Fitting a helical minibinder to a bacterial response regulator

A patch of oily side chains bordered by charged ones asks two things of a binder. It has to cover the hydrophobic groups closely enough to exclude water, and it has to leave the charges either wet or paired. The target here, a DNA-binding response regulator from Pseudomonadota, poses this problem with isoleucine, phenylalanine and proline set among glutamate, lysine and arginine.

The target sequence: MGQALSGYRVLIVEDEPEIAEILATFLEREDARCLVLRDGIEVRDAVWRWHPQLVLLDMKMPKRSGWSVLADLRETHPDLPVMVISALGDDVDKLSGFRLGCDDYVVKPFNPLEIVARAGVLLRRGSVAAPPVATGQGGLRIDRGGFRAFYDDHLLDLTRVEFLLLDALVQVQGRVVSRGFLIDSALGSDAYDRSVDPHISRLRQKLAAVAGPRIGIAAVRGEGYRLDVLG

The starting minibinder, 85 residues long: HKSWREIFRVLMAYGRAFLRKNSSEEAARQLKRNLEEMFRVAVREEADKEEAVRIFEEGQRRFYAEGNGDRGRGNWEELLRRLRR

Backbone model:
């Protein structure tokens, strides 16, 4: 199993569950994290709260067309790569997708390995780099493969939940991360106690113990949490 | 994290769902090529190779139609016909 997409978040906008499942399955084999939306209505909110580095967008959906979603994303997030996925033999839609600013266009039925390869190209090209791989900010370093984090080469003694929370906060480079996103990333679907606040409090304390005031986690009322690095 | 058995199940479900909506002979051939490529990957990886072989043999029976000892094989051609309506 590879890790070519480790640290990347991919938003999948696809109403057909079998197609969404195969996309997520193969991207997750490469250690990407995926969020699936079944229509275009929540895309803008998901992009703001979850901070994907790539969107896979099916153009033919029952409620809001992918064209409308693509146009909105180009206006609001012009640097966010979008891979359009569309039906076989639709050459007019291919030209329209590139005219509307998609970064790649793939025809169904697709080869899932090709999707992964193309996603990798877009992710490396669309960000200044892959999210600084194993590199945080101000001396903070994330080893995703080992589930370890370091500050100035000191290993942080984190639980798995604390590590996943820190990783999520580092990935967005100081932007606000919603509680819902943190819950999904760190606690999963089977947790009865789905509050991240106690885990954030413990993580904050552990960061303070090794970095003092140089690293903190700020609560942004009504919005979520943000990693602050002074250094 | 998914086993190769589950991965091939997902591939088959995807293929059937796609042909239900957008059947064509070309689409069926592409899905068959996708399955064959995934089998080559499974053989190269260190997953359970005996399981990968069993899963591929089952898939081949369903895609290529048996000549000997018919076993209720899947048939891309019948799926294609059904979806063209």

Every structure and binding outcome here comes from computation rather than experiment.

The binder meets the target mainly through its first two helices. Helix 1 lies along the target helix carrying I22, F26 and R29, while helix 2 mostly covers the target's stretch from P109 to L113. Each mutant is made from, and compared with, the best design so far, called the template. Edits always refer to the binder.

The first mutant combines I7V and E37M, and is predicted to perform far worse against the target than the template. In the template, binder I7 rests against target F26 and R29, while binder E37 hydrogen-bonds to target N111 and touches L113. Valine has less reach, and methionine cannot replace a carboxylate's hydrogen bond. Either loss could matter, but the mutant has no reliable bound structure to inspect.

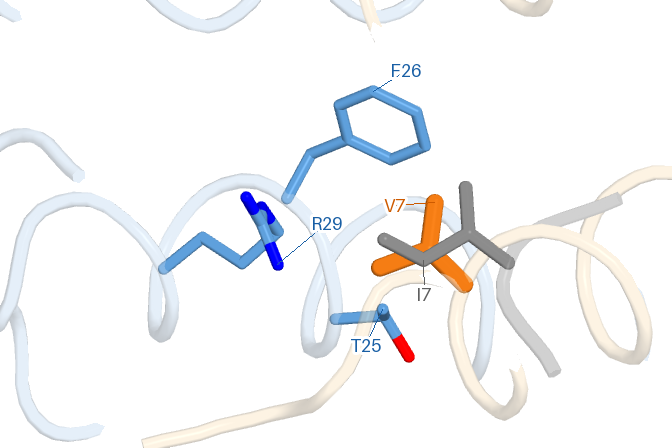
I7V near target T25, F26 and R29, with the old side chain in gray, the new one in orange and target residues in blue. These views use one predicted model apiece and draw its polar contacts as dashes; the text counts only contacts that most of the models share.

Per the model, Q30N with M38R probably impairs recognition severely. Both sit on helix 2, where Q30 touches target P109 and M38 covers target F26 and L113. The mutant cannot be placed with confidence. A charged arginine on that oily surface is the likelier culprit, though the shorter amide at 30 may contribute.

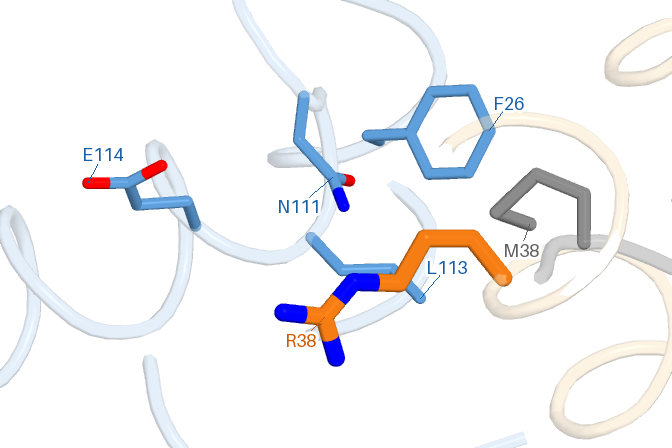
M38R, with the mutant laid onto the template's pose, near target F26, N111, L113 and E114.

For F18A with M38V, the computed interface is likely better than the template's, and both edits carry forward. On helix 1, alanine gives up the ring's packing against target K108 and P109, only grazing the proline. Valine keeps methionine's partners, target F26 and L113. Elsewhere, binder R20 gains a salt bridge to target E18, and binder L11 leaves target F26. A compact valine may fit well enough to offset the lost ring, but neither edit is tested alone.

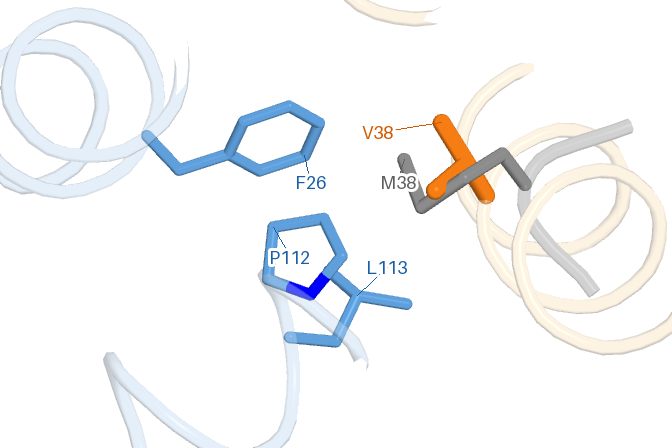
M38V beside target F26, P112 and L113.

The H1M, V10A and K21Y mutant is predicted to fare far worse than the template. The binder's first residue touches target M1 either way. On helix 1, alanine at 10 keeps target E21 but loses I22, and tyrosine at 21 trades a salt bridge with target E16 for packing against A87 and K108. Binder I7 also loses target R29. The new packing apparently cannot repay the lost charge pair and hydrophobic cover.

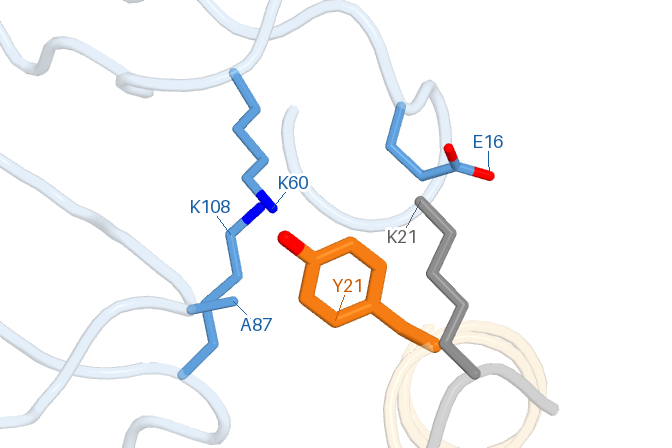
K21Y among target E16, K60, A87 and K108.

In the model, V10Y with V38M probably does great harm to recognition. The template's valines meet target E21 and I22 from position 10, and target F26 and L113 from position 38. No dependable pose emerges once both are enlarged. Since the starting design docks with methionine at 38, crowding by the tyrosine is a reasonable suspicion.

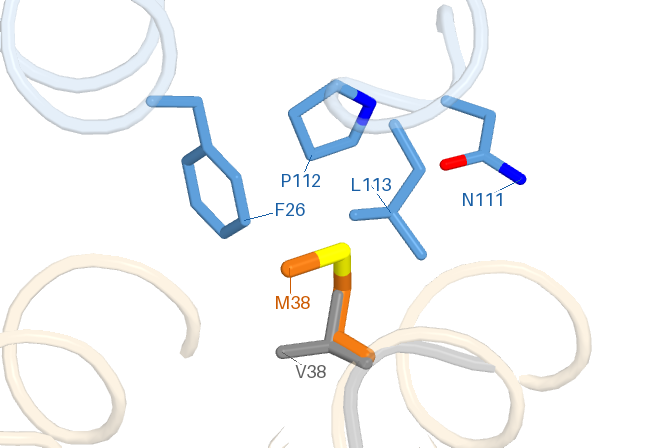
V38M, with the mutant laid onto the template's pose, near target F26, N111, P112 and L113.

With L11A and E45Q, the modelled interface is likely worse than the template's. Leucine on helix 1 spans target I22 and P112, whereas alanine only brushes I22. On helix 2, glutamine reduces the salt bridge with target R29 to a hydrogen bond. Binder V38 picks up target P112, seemingly too little to compensate.

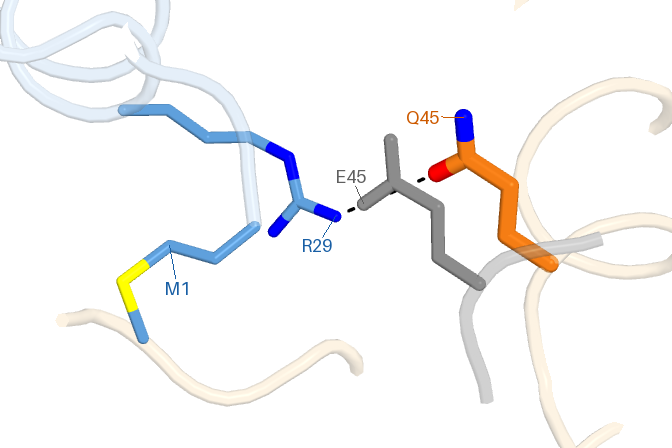
E45Q near target M1 and R29.

The V10I and E45D mutant is predicted to outperform the template, and takes its place. Isoleucine keeps target E21 and I22, and with its extra carbon also reaches T25. The shorter aspartate loses target R29, as do binder W4 and I7. Target F26 exchanges binder I7 for L11, and binder V38 gains target P112. Fuller packing in the middle of the site plausibly outweighs the losses at its edge.

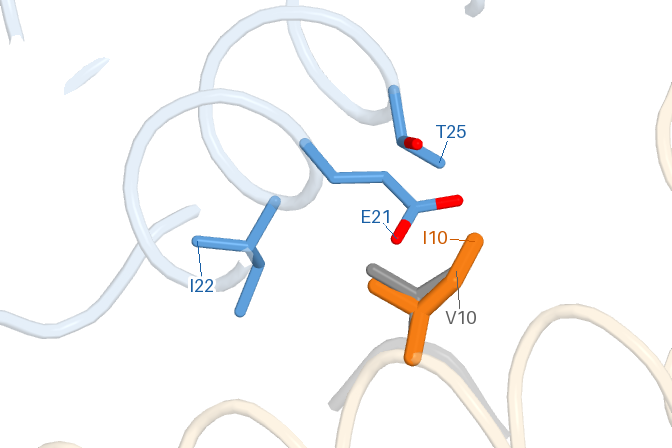
V10I against target E21, I22 and T25.

According to the model, S24D with Q30E probably weakens recognition sharply. Neither S24, in a binder loop, nor Q30, on helix 2, has a steady target partner in this template, and the mutant's placement is uncertain, so contacts do not explain the result. Added negative charge may be unwelcome near a glutamate-rich site.

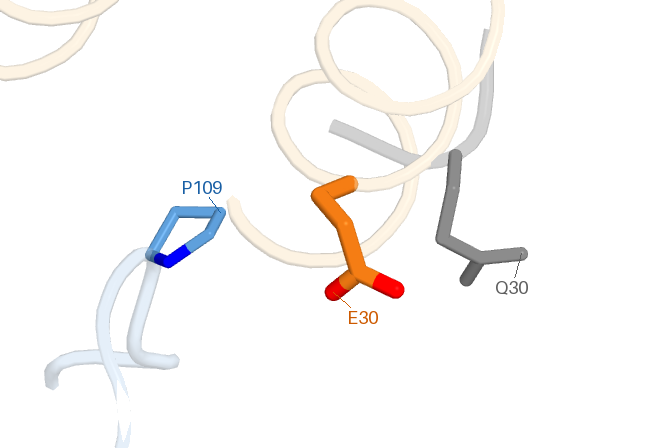
Q30E, with the mutant laid onto the template's pose, beside target P109.

F8L, A18F and D45E together give a computed interface that is likely better than the template's, and all three are kept. Phenylalanine at 18 again covers target K108 and P109, and glutamate at 45 restores the salt bridge to target R29. Position 8, on helix 1, has no lasting target contact before or after. Binder W4 regains target R29 and binder I7 gains target T25 and F26, which binder K2 and L11 respectively release. The restored ring and charge pair are plausible contributors, though their shares are unknown.

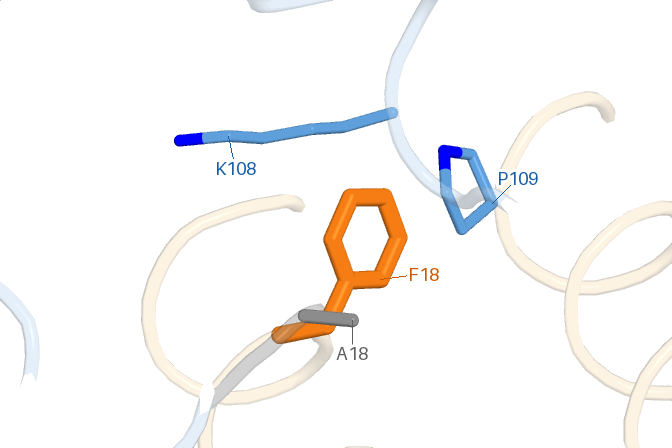
A18F beside target K108 and P109.

Against the target, the Q30F and V38W mutant is expected to do far worse than the template. Binder Q30 now leans on target P109, and binder V38 nestles among target F26, P112 and L113. With two aromatic side chains in their place, no trustworthy complex is found. Tryptophan may simply be too large for the space valine occupies.

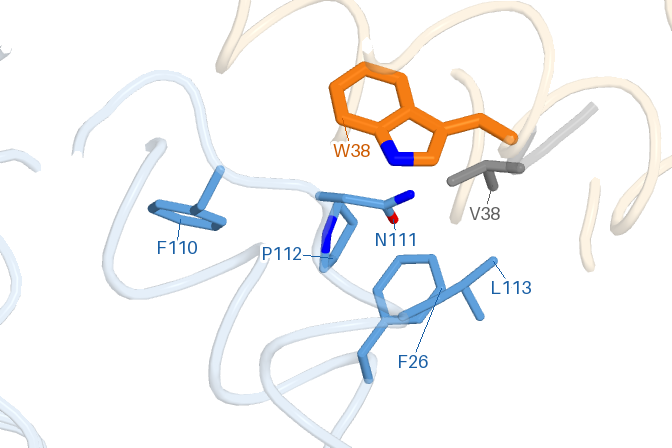
V38W, with the mutant laid onto the template's pose, among target F26, F110, N111, P112 and L113.

The model suggests that F18W, A27E and V38F probably impair recognition greatly. In the template, binder F18 covers target K108 and P109, binder A27 skims that proline from helix 2, and binder V38 sits by target F26, P112 and L113. All three edits add bulk, so crowding is a fair guess, but there is no firm pose to confirm it.

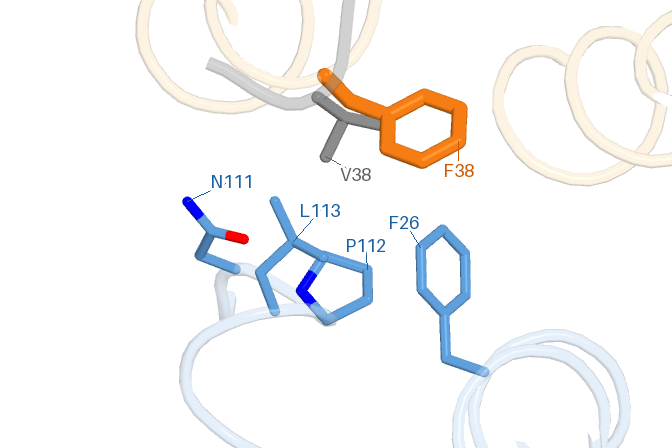
V38F near target F26, N111, P112 and L113.

For L11P with A27E, the predicted interface is likely far worse than the template's. Position 11 loses target I22 and P112 and touches F26 instead. Glutamate at 27 reaches target L88 and P109, and binder E37 gains target L113, but binder R20 loses its salt bridge to target E18 and binder K21 its packing against target E16. Proline lacks the backbone hydrogen that a helix relies on, so it may distort helix 1.

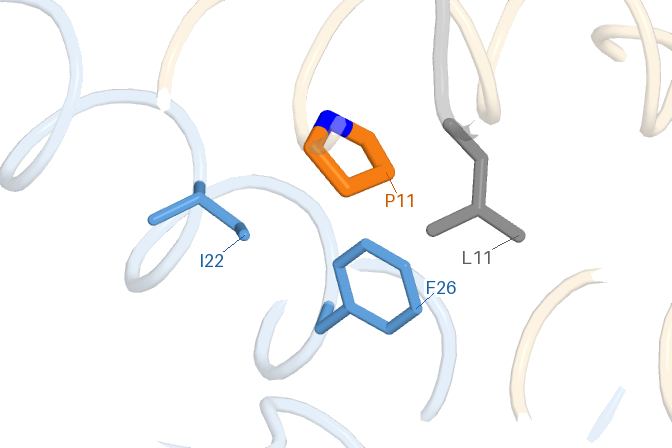
L11P, with the old binder laid onto the new pose, near target I22 and F26.

The N34E, V38M and Q60L mutant performs far worse than the template in the prediction. Methionine keeps valine's partners, and position 60 on helix 3 makes no steady target contact either way. The clearest difference is at 34 on helix 2, where asparagine hydrogen-bonds to the backbone of target P109 and F110. Glutamate still touches F110 but bonds to target N111 instead. An amide can donate hydrogen bonds and a carboxylate cannot, which may account for much of the drop.

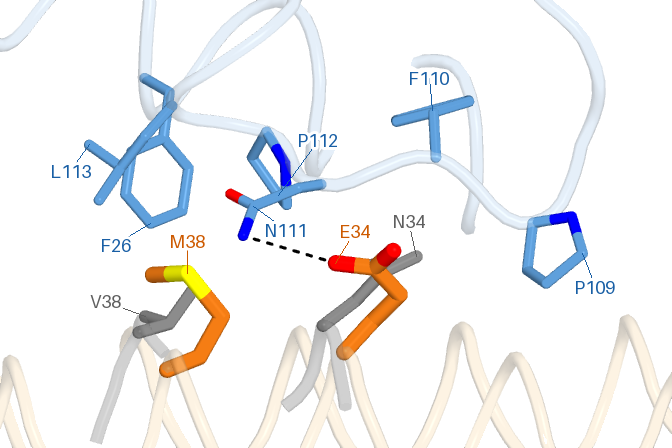
V38M and N34E beside target F26 and the stretch from P109 to L113.

As modelled, E37R, V38F and V41E probably cost a great deal of recognition. Along the template's helix 2, E37 bonds to target N111, while V38 and V41 share target L113. The mutant has no convincing docked arrangement. It reverses a charge, adds a ring and puts an acid against a leucine, and any of these could be responsible.

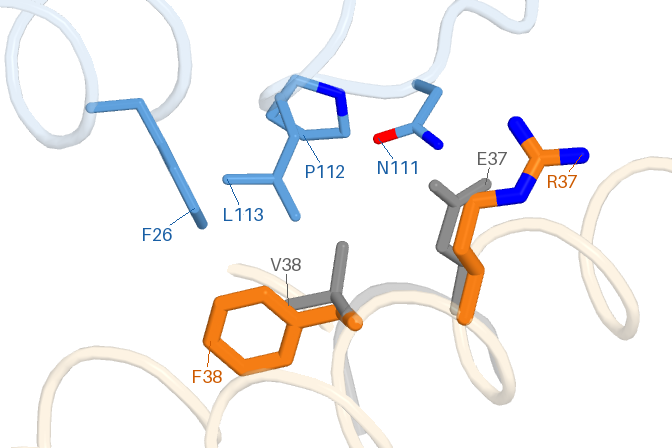
V38F and E37R near target F26, N111, P112 and L113.

With I10V and R29E, the computed interface is likely far worse than the template's. Valine retains target E21 and I22 but loses T25, and the salt bridge from binder R20 to target E18 disappears. The binder's own position 29, on helix 2, has no stable target contact in either form. Its charge reversal may act indirectly, so the shorter side chain at 10 cannot be assigned all the blame.

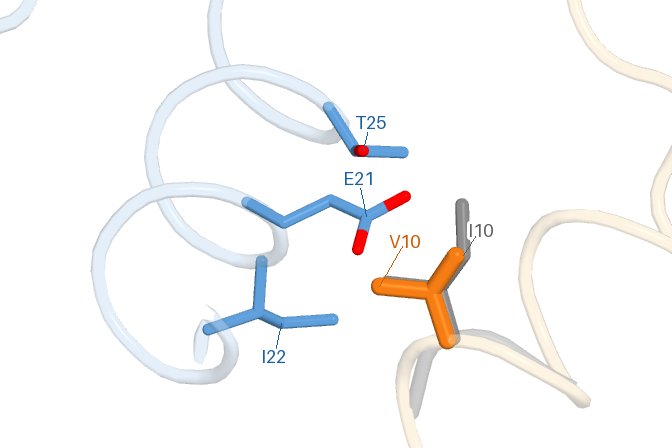
I10V against target E21, I22 and T25.

The best design overall is the template produced by F8L, A18F and D45E, which is predicted to be far better than the start. Because positions 18 and 45 return to their original residues, its net edits are just F8L, V10I and M38V.

Its sequence: HKSWREILRILMAYGRAFLRKNSSEEAARQLKRNLEEVFRVAVREEADKEEAVRIFEEGQRRFYAEGNGDRGRGNWEELLRRLRR

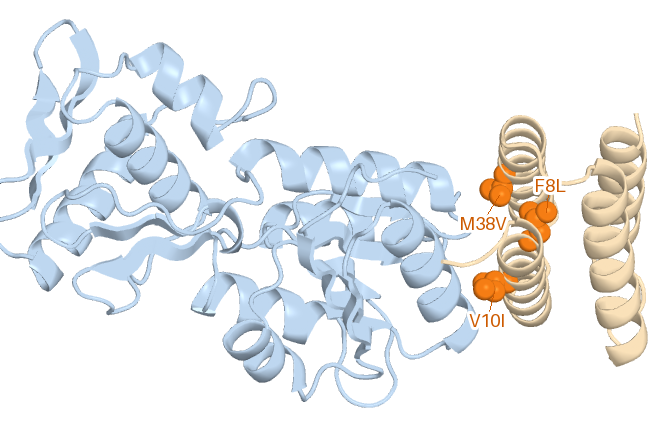
The final complex, with the target in pale blue, the binder in pale orange and side chains that differ from the start as orange spheres.

Since every mutant carries several edits, the lessons for single positions are inferences. On binder helix 1, the predictions favor a close hydrophobic fit: isoleucine at 7 against target T25 and F26, isoleucine at 10 across target E21, I22 and T25, and leucine at 11 between target I22 and P112. Binder Y14, never edited, both packs against the target and bonds to its F110 backbone. Phenylalanine at 18 suits target K108 and P109, though a design can advance without it. On helix 2, they favor a compact valine at 38 among target F26, P112 and L113, another valine at 41, and asparagine at 34 to bond with the target's loop backbone.

Around this core, the favored design pairs binder R20 with target E18, binder K21 with target E16, binder E37 with target N111 and, less essentially, binder E45 with target R29. The predictions argue against aromatic bulk at 10 or 38, charge at 34, 38 or 41, alanine at 10 or 11, and proline within helix 1. They favor moderately sized hydrophobic side chains over the oily center, with matching polar partners at its rim.